A surface crowded with carboxylates poses a chemical problem: a binder that covers these groups strips away their water and must offer something in return. The site studied here, on the GAK system XXXCH domain-containing protein from Desulfonatronovibrio, was largely helical and mixed such acids with a few polar, basic and hydrophobic side chains. The binder was a nanobody, numbered sequentially along its chain. All structures and outcomes below were computed predictions, with no experimental test behind them.

Target sequence: MDFKTLKSELEKVYANISQQIDNNSMPEVQSLQEFTRLSRMMPMLAEDEWIGEAEDFAHLATQLLQAAKKNDFKTVVQLADSLDDAQRFCHKTFR

Starting nanobody: DVQLVESGGGLVQPGGSLRLSCAASESPVEYHSFAWYRQGPGEQRELVAVIFILGTTRYADSVKGRFTISRDNAKNMVYLLMSNLRPEDTAVYYCNRRNRDPWGQGTQVTVSS

This is the structural model for those sequences.
């Protein structure tokens, strides 16, 4: 899977997750597992200049899944805010 | 929305040191990467240092070896320790979540004899 394809798949999966959070609903664990799986591929494709951003993104995805498993919606919202920042920065910088 | 408040600036002689602080109010600093930026007189805002969520740091070449970015999750603070300051380090320094609006007021650092 190349980076452009990975980015497209991540955006699709995250859009559904983000919509659930915006509607004050806990995202489904299965959706978060897929998001985490895809997010962990980003560091494997990263070049040196953005490996730090890729590792942060994968870490945030993992924490989001763990917060959802604990039914900790407050932390889910906070982590989604950070993922929105990370996604906006990467989309803007590393097209 | 996260509000970031910069402090710790001042007037210092060349070769001196300062520690800048960035207080976050509504979100744990451990969930975000942070950067310090600076803007000198008549200049564009430039990136100085980055701290990633996992703790890796990056620095502009002009400050490597002299500046240290750090974070204290318990205090919800981000810091910039500046050592061996030079007149060209004179600027308003800003803390930010990686080029995200809105920006704080910043804190002025002036390095002058």
């Amino acid at each position: 899977m190349d980076f452009k394809t990975l980015k497209s798949e991540l955006e699709k999966v995250y859009a559904n997750i983000s919509q659930q959070i915006d509607n004050n609903s806990m995202p489904e664990v299965q959706s978060l597992q897929e998001f985490t799986r895809l997010s962990r591929m980003m560091p494997m494709l990263a070049e040196d200049e953005w490996i730090g951003e890729a590792e942060d993104f994968a870490h945030l995805a993992t924490q989001l899944l763990q917060a959802a498993k604990k039914n900790d919606f407050k932390t889910v919202v906070q982590l989604a805010d950070s993922l929105d920042d990370a996604q906006r920065f990467c989309h803007k910088t590393f097209r | 929305d996260v509000q970031l408040v910069e402090s710790g600036g001042g007037l210092v002689q060349p070769g001196g040191s300062l520690r800048l602080s960035c207080a976050a109010s509504e979100s744990p600093v451990e969930y975000h990467s942070f950067a310090w930026y600076r803007q000198g007189p008549g200049e564009q805002r430039e990136l100085v240092a980055v701290i990633f969520i996992l703790g890796t740091t990056r620095y502009a070449d002009s400050v490597k070896g002299r500046f240290t970015i750090s974070r204290d999750n318990a205090k919800n603070m981000v810091y910039l320790l500046m050592s061996n300051l030079r007149p060209e380090d004179t600027a308003v320094y800003y803390c930010n979540r990686r080029n995200r609006d809105p920006w704080g007021q910043g804190t002025q650092v002036t390095v002058s004899s």

At the start, the nanobody's CDR1 loop lay against the target's Gln78, Leu79 and Ser82, while CDR2 covered the stretch from Asp48 to Leu60. Arginines in CDR3 reached the target's Glu53, Asp81 and Asp85. Each design was made from, and compared with, the best design so far.

## Leu54Phe

The first swap enlarged Leu54 in CDR2, which rested against the target's Glu55 and His59 and hydrogen-bonded to Asp56 through its backbone. The result was a large predicted loss. No reliable binding pose emerged, perhaps because the rigid ring needed more room than this spot offered.

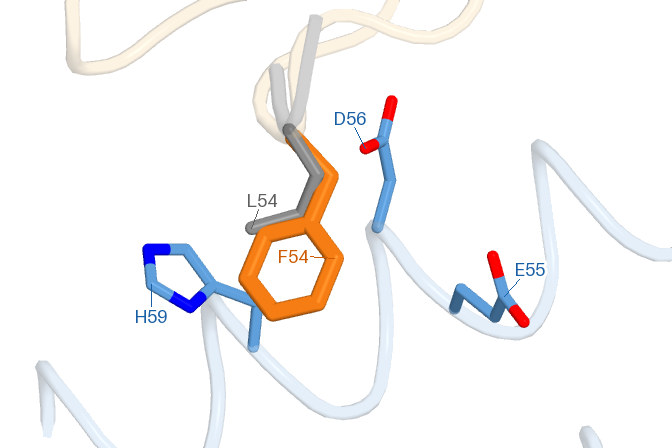
Leu54Phe beside the target's Glu55, Asp56 and His59, with the old side chain gray, the new one orange and target residues blue. The close-ups each come from a single predicted structure, whose polar contacts are dashed; a bond that most other predictions lack is treated as absent in the text.

## Tyr31Gly

Tyr31 in CDR1 lay against the target's Gln78 and Leu79, its backbone bonded to Ser82. Replacing it with glycine was predicted to diminish binding sharply. The complex could not be modelled with confidence. Glycine probably both removed useful packing and loosened the loop.

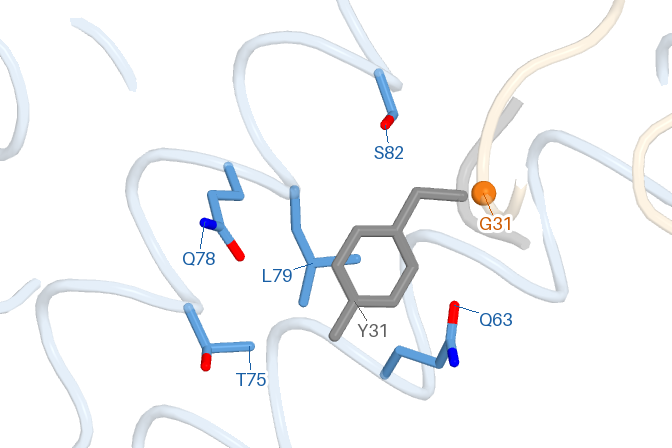
Tyr31Gly near the target's Gln78, Leu79 and Ser82.

## Tyr31Asp

Aspartate was next substituted for the same tyrosine, the partner of the target's Gln78 and Leu79. This too was expected to hurt badly, and the pose was again uncertain. A short, charged group was presumably a poor cover for leucine.

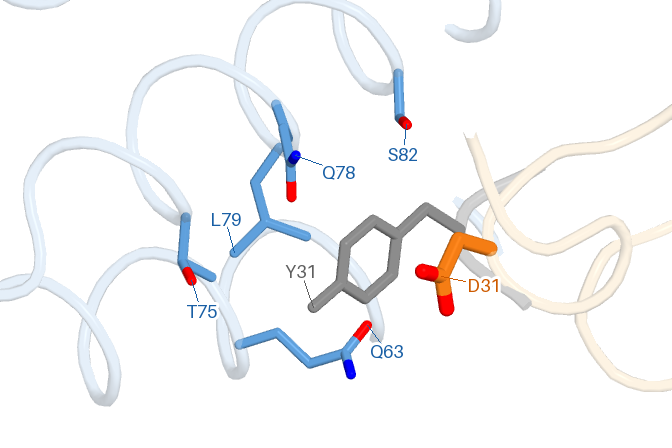
Tyr31Asp near the target's Gln78, Leu79 and Ser82.

## Phe52Asn and Arg58His

Two CDR2 residues changed together. Phe52 had lain across the target's Gly52, Glu53 and Asp56, while Arg58 formed a salt bridge with Glu53 and bonded to the backbone of Asp48 and Glu49. The design was expected to be a much weaker binder. It had no dependable pose, and losing either the ring or the charge could have been responsible.

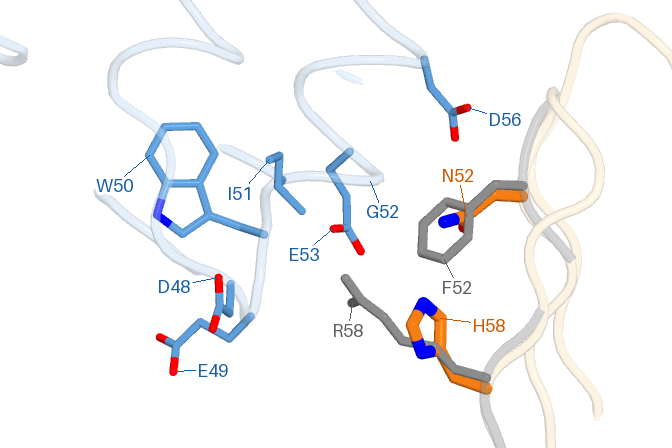
Phe52Asn and Arg58His with the target's Asp48, Glu49, Gly52, Glu53 and Asp56.

## Leu54Thr

Threonine replaced the leucine beside the target's Glu55, Asp56 and His59. A large predicted gain made this the best design so far.

Thr54 kept the leucine's contacts. Elsewhere, the binder's His32 gained a hydrogen bond to the target's Asp85 and its Ile53 reached the target's His59, although Arg58 and Arg100 of the binder each lost a salt bridge. The contacts alone did not explain so large a gain; a smaller side chain may have let the loop settle more comfortably.

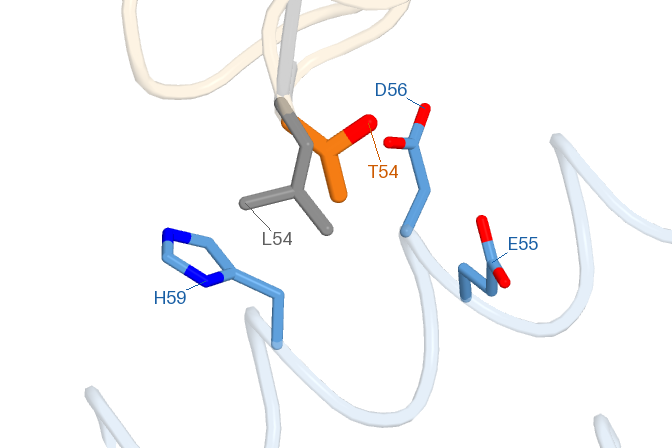
Leu54Thr beside the target's Glu55, Asp56 and His59.

## Pro28Ser

Pro28 in CDR1, which leaned on the target's Gln78, became serine. Predicted binding was essentially unchanged, and the swap was not kept. Ser28 made no lasting contact, while the binder's Arg58 regained its bridge to the target's Glu53. The proline's contact seemed dispensable.

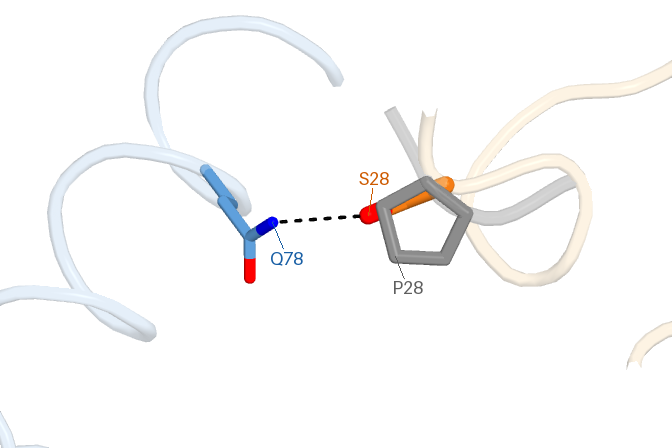
Pro28Ser near the target's Gln78.

## Phe52Lys

Lysine took the place of the ring lying over the target's Gly52, Glu53 and Asp56. The predicted loss was large, with no trustworthy pose. Although a positive charge might seem suited to two acids, it apparently could not substitute for a flat face over glycine, where the helix backbone is exposed.

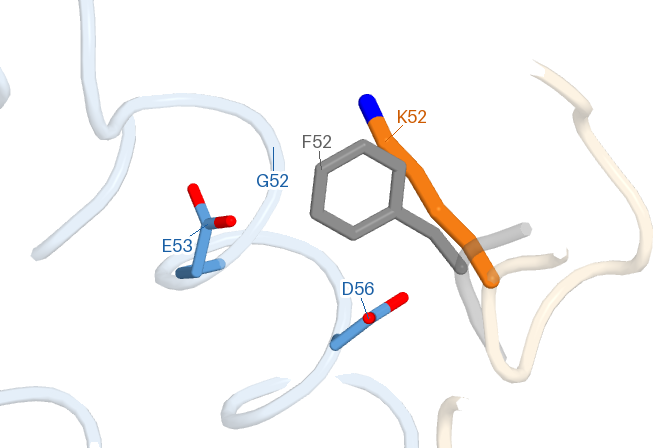
Phe52Lys with the target's Gly52, Glu53 and Asp56.

## Arg97Ala

Arg97 in CDR3, salt-bridged to the target's Asp81 and Asp85, was cut back to alanine. The swap was expected neither to help nor to hurt appreciably, so arginine stayed. Ala97 had no steady partner, and the binder's His32 lost its hydrogen bonds. The bridges may have been worth little, as is common when water competes for exposed charges.

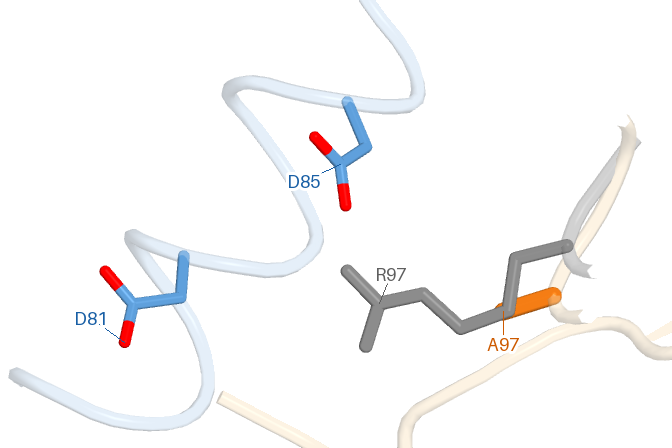
Arg97Ala near the target's Asp81 and Asp85.

## His32Tyr

His32 in CDR1 touched and hydrogen-bonded to the target's Ser82 and Asp85. Tyrosine here was predicted to boost binding, and this became the best design so far. Tyr32 lay along the target's Gln78, Asp81 and Ser82, bonding to Asp81 and the backbone of Gln78. The longer side chain probably covered more of the helix while still offering the acid a polar partner.

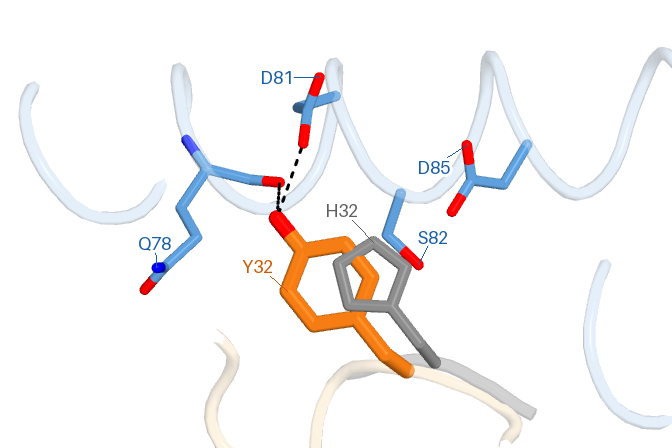
His32Tyr with the target's Gln78, Asp81, Ser82 and Asp85.

## Pro28Ile and Ser33Ala

This design changed two CDR1 residues: Pro28, against the target's Gln78, and Ser33, which only grazed Asp56. The pair was expected to help and was carried forward in the new best design so far.

Both new residues made only glancing contact. The binder's Tyr32 now bonded to the side chain of the target's Gln78 and lay against Asp85, and the binder's Thr56 bonded to the target's Glu55. Its Arg97 lost both salt bridges. An indirect adjustment of the loops seemed likely, but neither swap could be credited alone.

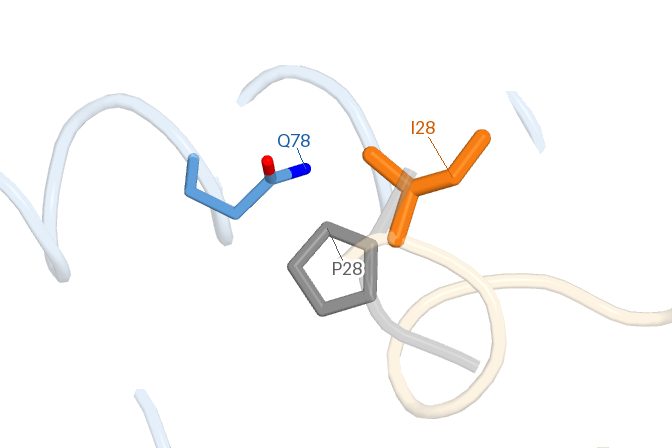
Pro28Ile near the target's Gln78.

## Tyr31Ser

Serine replaced the tyrosine that covered the target's Gln78 and Leu79. Predicted binding fell steeply. Ser31 retained the backbone bond to the target's Ser82 but none of the packing. Together with glycine and aspartate, this suggested that the position depended on its large side chain.

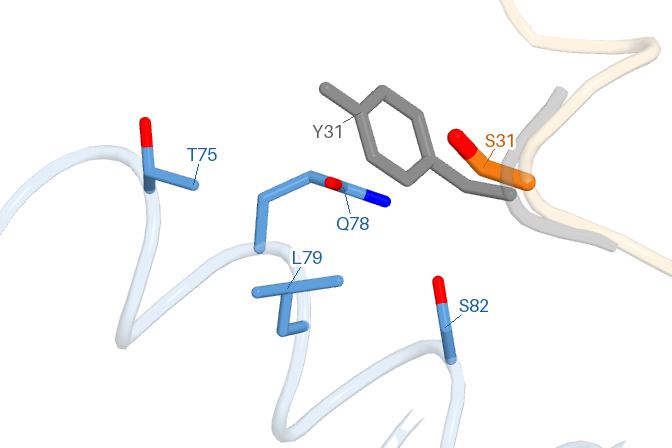
Tyr31Ser near the target's Gln78, Leu79 and Ser82.

## Phe52His and Arg98His

Histidine replaced both Phe52, over the target's Gly52, Glu53 and Asp56, and Arg98 in CDR3. The arginine had bridged to the target's Glu53, rested on Phe89 and made a backbone bond with Arg88. The design was expected to be a weaker binder.

His52 kept the packing and bonded to the target's Asp56; His98 touched the target's Phe89 and bonded to Asp85. These new bonds apparently did not repay the lost salt bridge or the less hydrophobic ring, whose effects could not be separated.

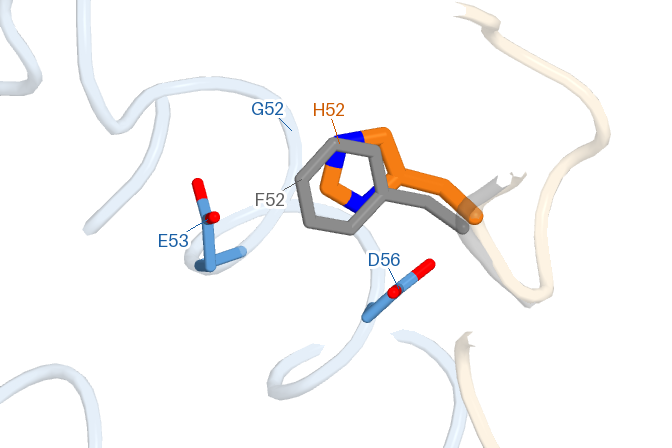
Phe52His with the target's Gly52, Glu53 and Asp56.

## Phe52Glu and Arg98Ala

The same two residues, both in contact with the target's Glu53, became glutamate and alanine. Together they were predicted to diminish binding greatly. Glu52 brought negative charge close to the target's Glu53 and Asp56, while Ala98 touched its Asp85 and Phe89 but could form no salt bridge. Repulsion and lost attraction may both have contributed.

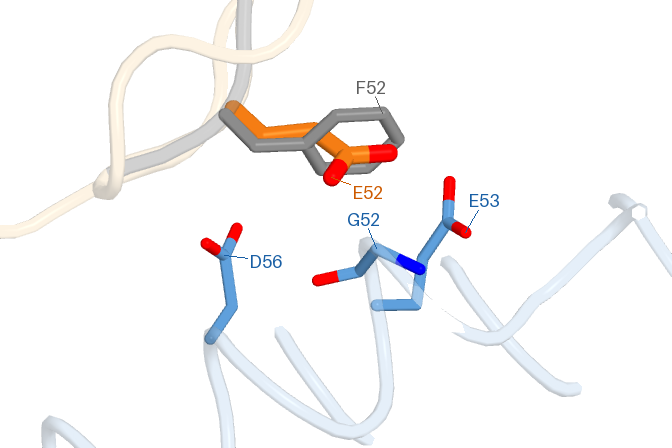
Phe52Glu with the target's Gly52, Glu53 and Asp56.

## Tyr32Asn

Asparagine replaced Tyr32, which bonded to the target's Gln78 and Asp81 and lay against Asp81, Ser82 and Asp85. A large predicted loss followed, and no convincing pose was found. Asparagine could still form hydrogen bonds, but probably lacked the reach and surface that histidine and especially tyrosine supplied.

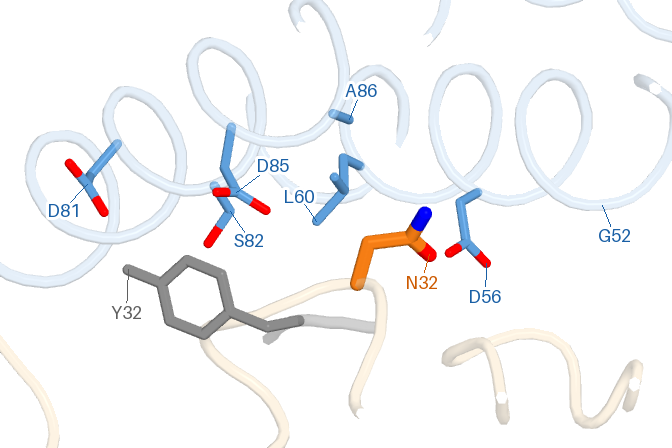
Tyr32Asn laid onto the earlier design's pose, with target residues including Asp81, Ser82 and Asp85.

## Arg97Asp

Arg97, by now making only a backbone bond with the target's Arg88, was changed to aspartate. This was expected to hurt severely. Asp97 sat near the like charge of the target's Asp85, and the binder's Tyr32 and Arg98 lost contacts, including the latter's bridge to the target's Glu53. Since alanine had been tolerated earlier, the added negative charge was the likelier cause.

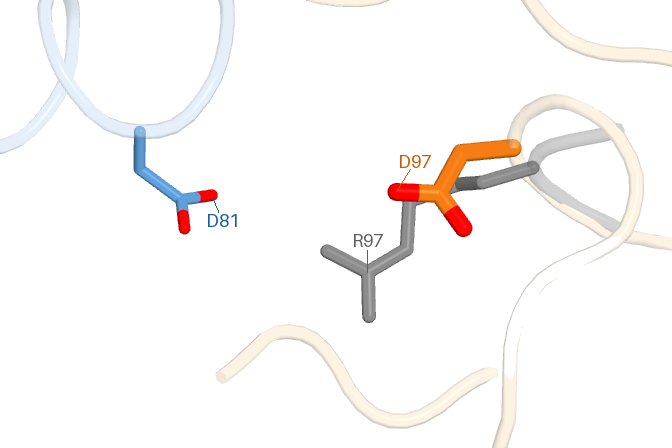
Arg97Asp near the target's Asp81.

## Ile53His and Arg98Glu

Ile53 in CDR2 rested on the target's Asp56 and Leu60, its backbone bonded to Asp56. It became histidine, while Arg98, the partner of the target's Glu53, Arg88 and Phe89, became glutamate. The outcome was a large predicted loss.

His53 bonded to the target's Asp56, His59 and Gln63, but Glu98 kept only the contact with the target's Phe89. Charge reversal was a plausible cause, though a polar ring against leucine may also have been costly.

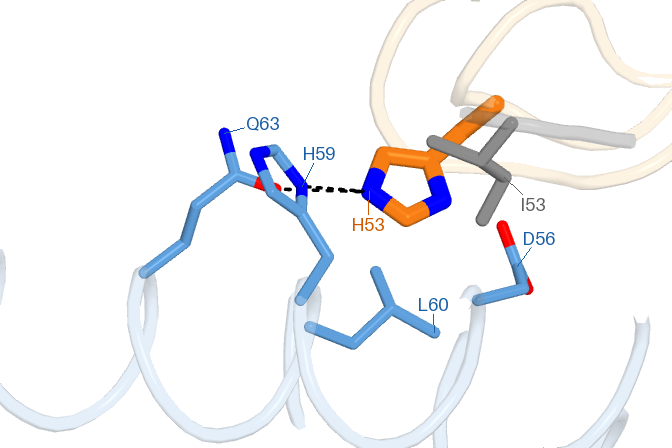
Ile53His with the target's Asp56, His59, Leu60 and Gln63.

## Thr54Ala and Thr56Ser

Two CDR2 threonines were shortened: Thr54, beside the target's Glu55, Asp56 and His59, and Thr56, bonded to Glu55. Predicted binding held about level, and both threonines were retained. Ala54 kept its backbone bond but lost the target's His59, and Ser56 merely brushed the target's Gly52 and Glu55. This fitted the idea that smallness mattered more than a hydroxyl at position 54.

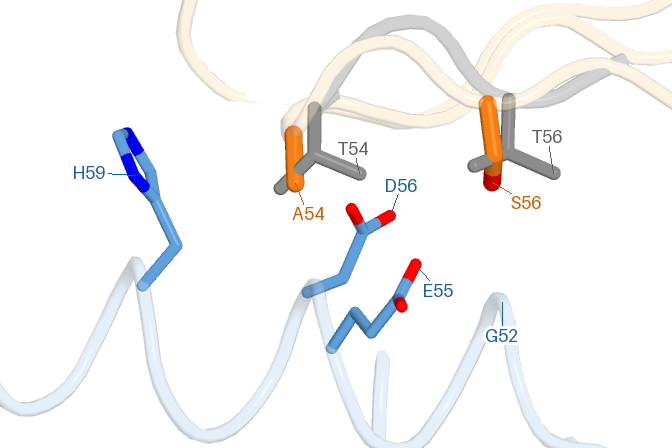
Thr54Ala and Thr56Ser with the target's Gly52, Glu55, Asp56 and His59.

## Arg98Asp

Aspartate alone replaced the arginine that contacted the target's Glu53, Arg88 and Phe89. The design was expected to be a weaker binder. Asp98 formed salt bridges with the target's Arg88 and Lys92 but gave up Glu53 and Phe89. The new ion pairs seemed to be worth less than arginine's combination of charge and packing.

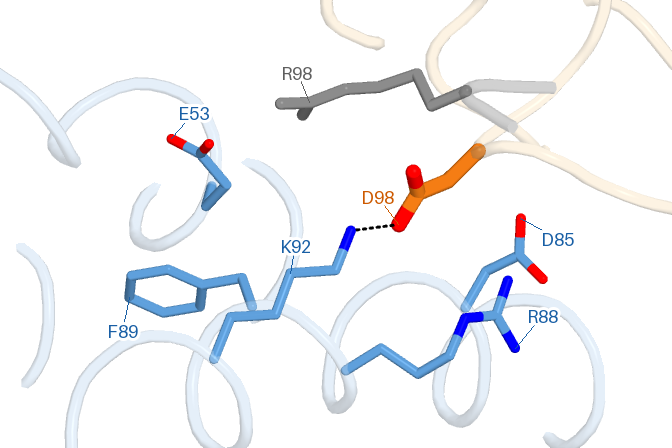
Arg98Asp with the target's Glu53, Arg88, Phe89 and Lys92.

## What the predictions favored

The best design overall carried Pro28Ile, His32Tyr, Ser33Ala and Leu54Thr. Its interface was modelled with confidence, and it was expected to be a much stronger binder than the starting nanobody.

Final nanobody: DVQLVESGGGLVQPGGSLRLSCAASESIVEYYAFAWYRQGPGEQRELVAVIFITGTTRYADSVKGRFTISRDNAKNMVYLLMSNLRPEDTAVYYCNRRNRDPWGQGTQVTVSS

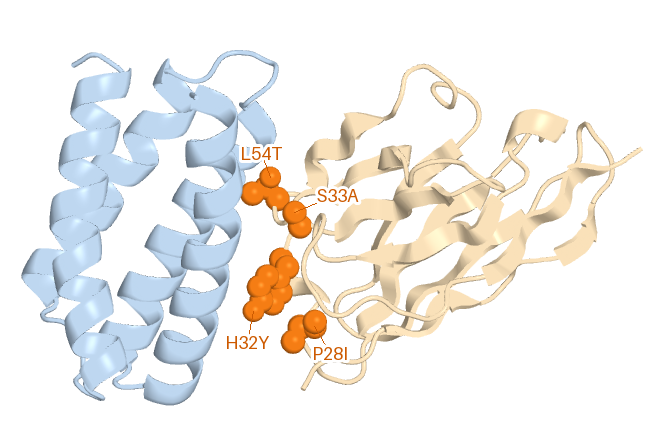
The final complex, with the target pale blue, the binder pale orange and the side chains that differ from the start as orange spheres.

Despite the site's acidity, the predictions favored aromatic rings at three binder positions: Tyr31 over the target's Gln78 and Leu79, Tyr32 along the helix around Asp81, and Phe52 over Gly52. They preferred a small residue at binder position 54, with its backbone bonded to the target's Asp56, and arginine at binder position 98, between the target's Glu53 and Phe89. The binder's Ile53, Arg58 and Arg100 also made contacts but were never tested alone, while its positions 28 and 56 appeared more tolerant.

The predictions argued against bulk at binder position 54, against trading the three rings for small or charged side chains, and against acids at positions 97 and 98. Extra hydrogen bonds or salt bridges were no guarantee of a predicted gain; what this target appeared to want was close aromatic packing, supported by well-placed polar and positive groups.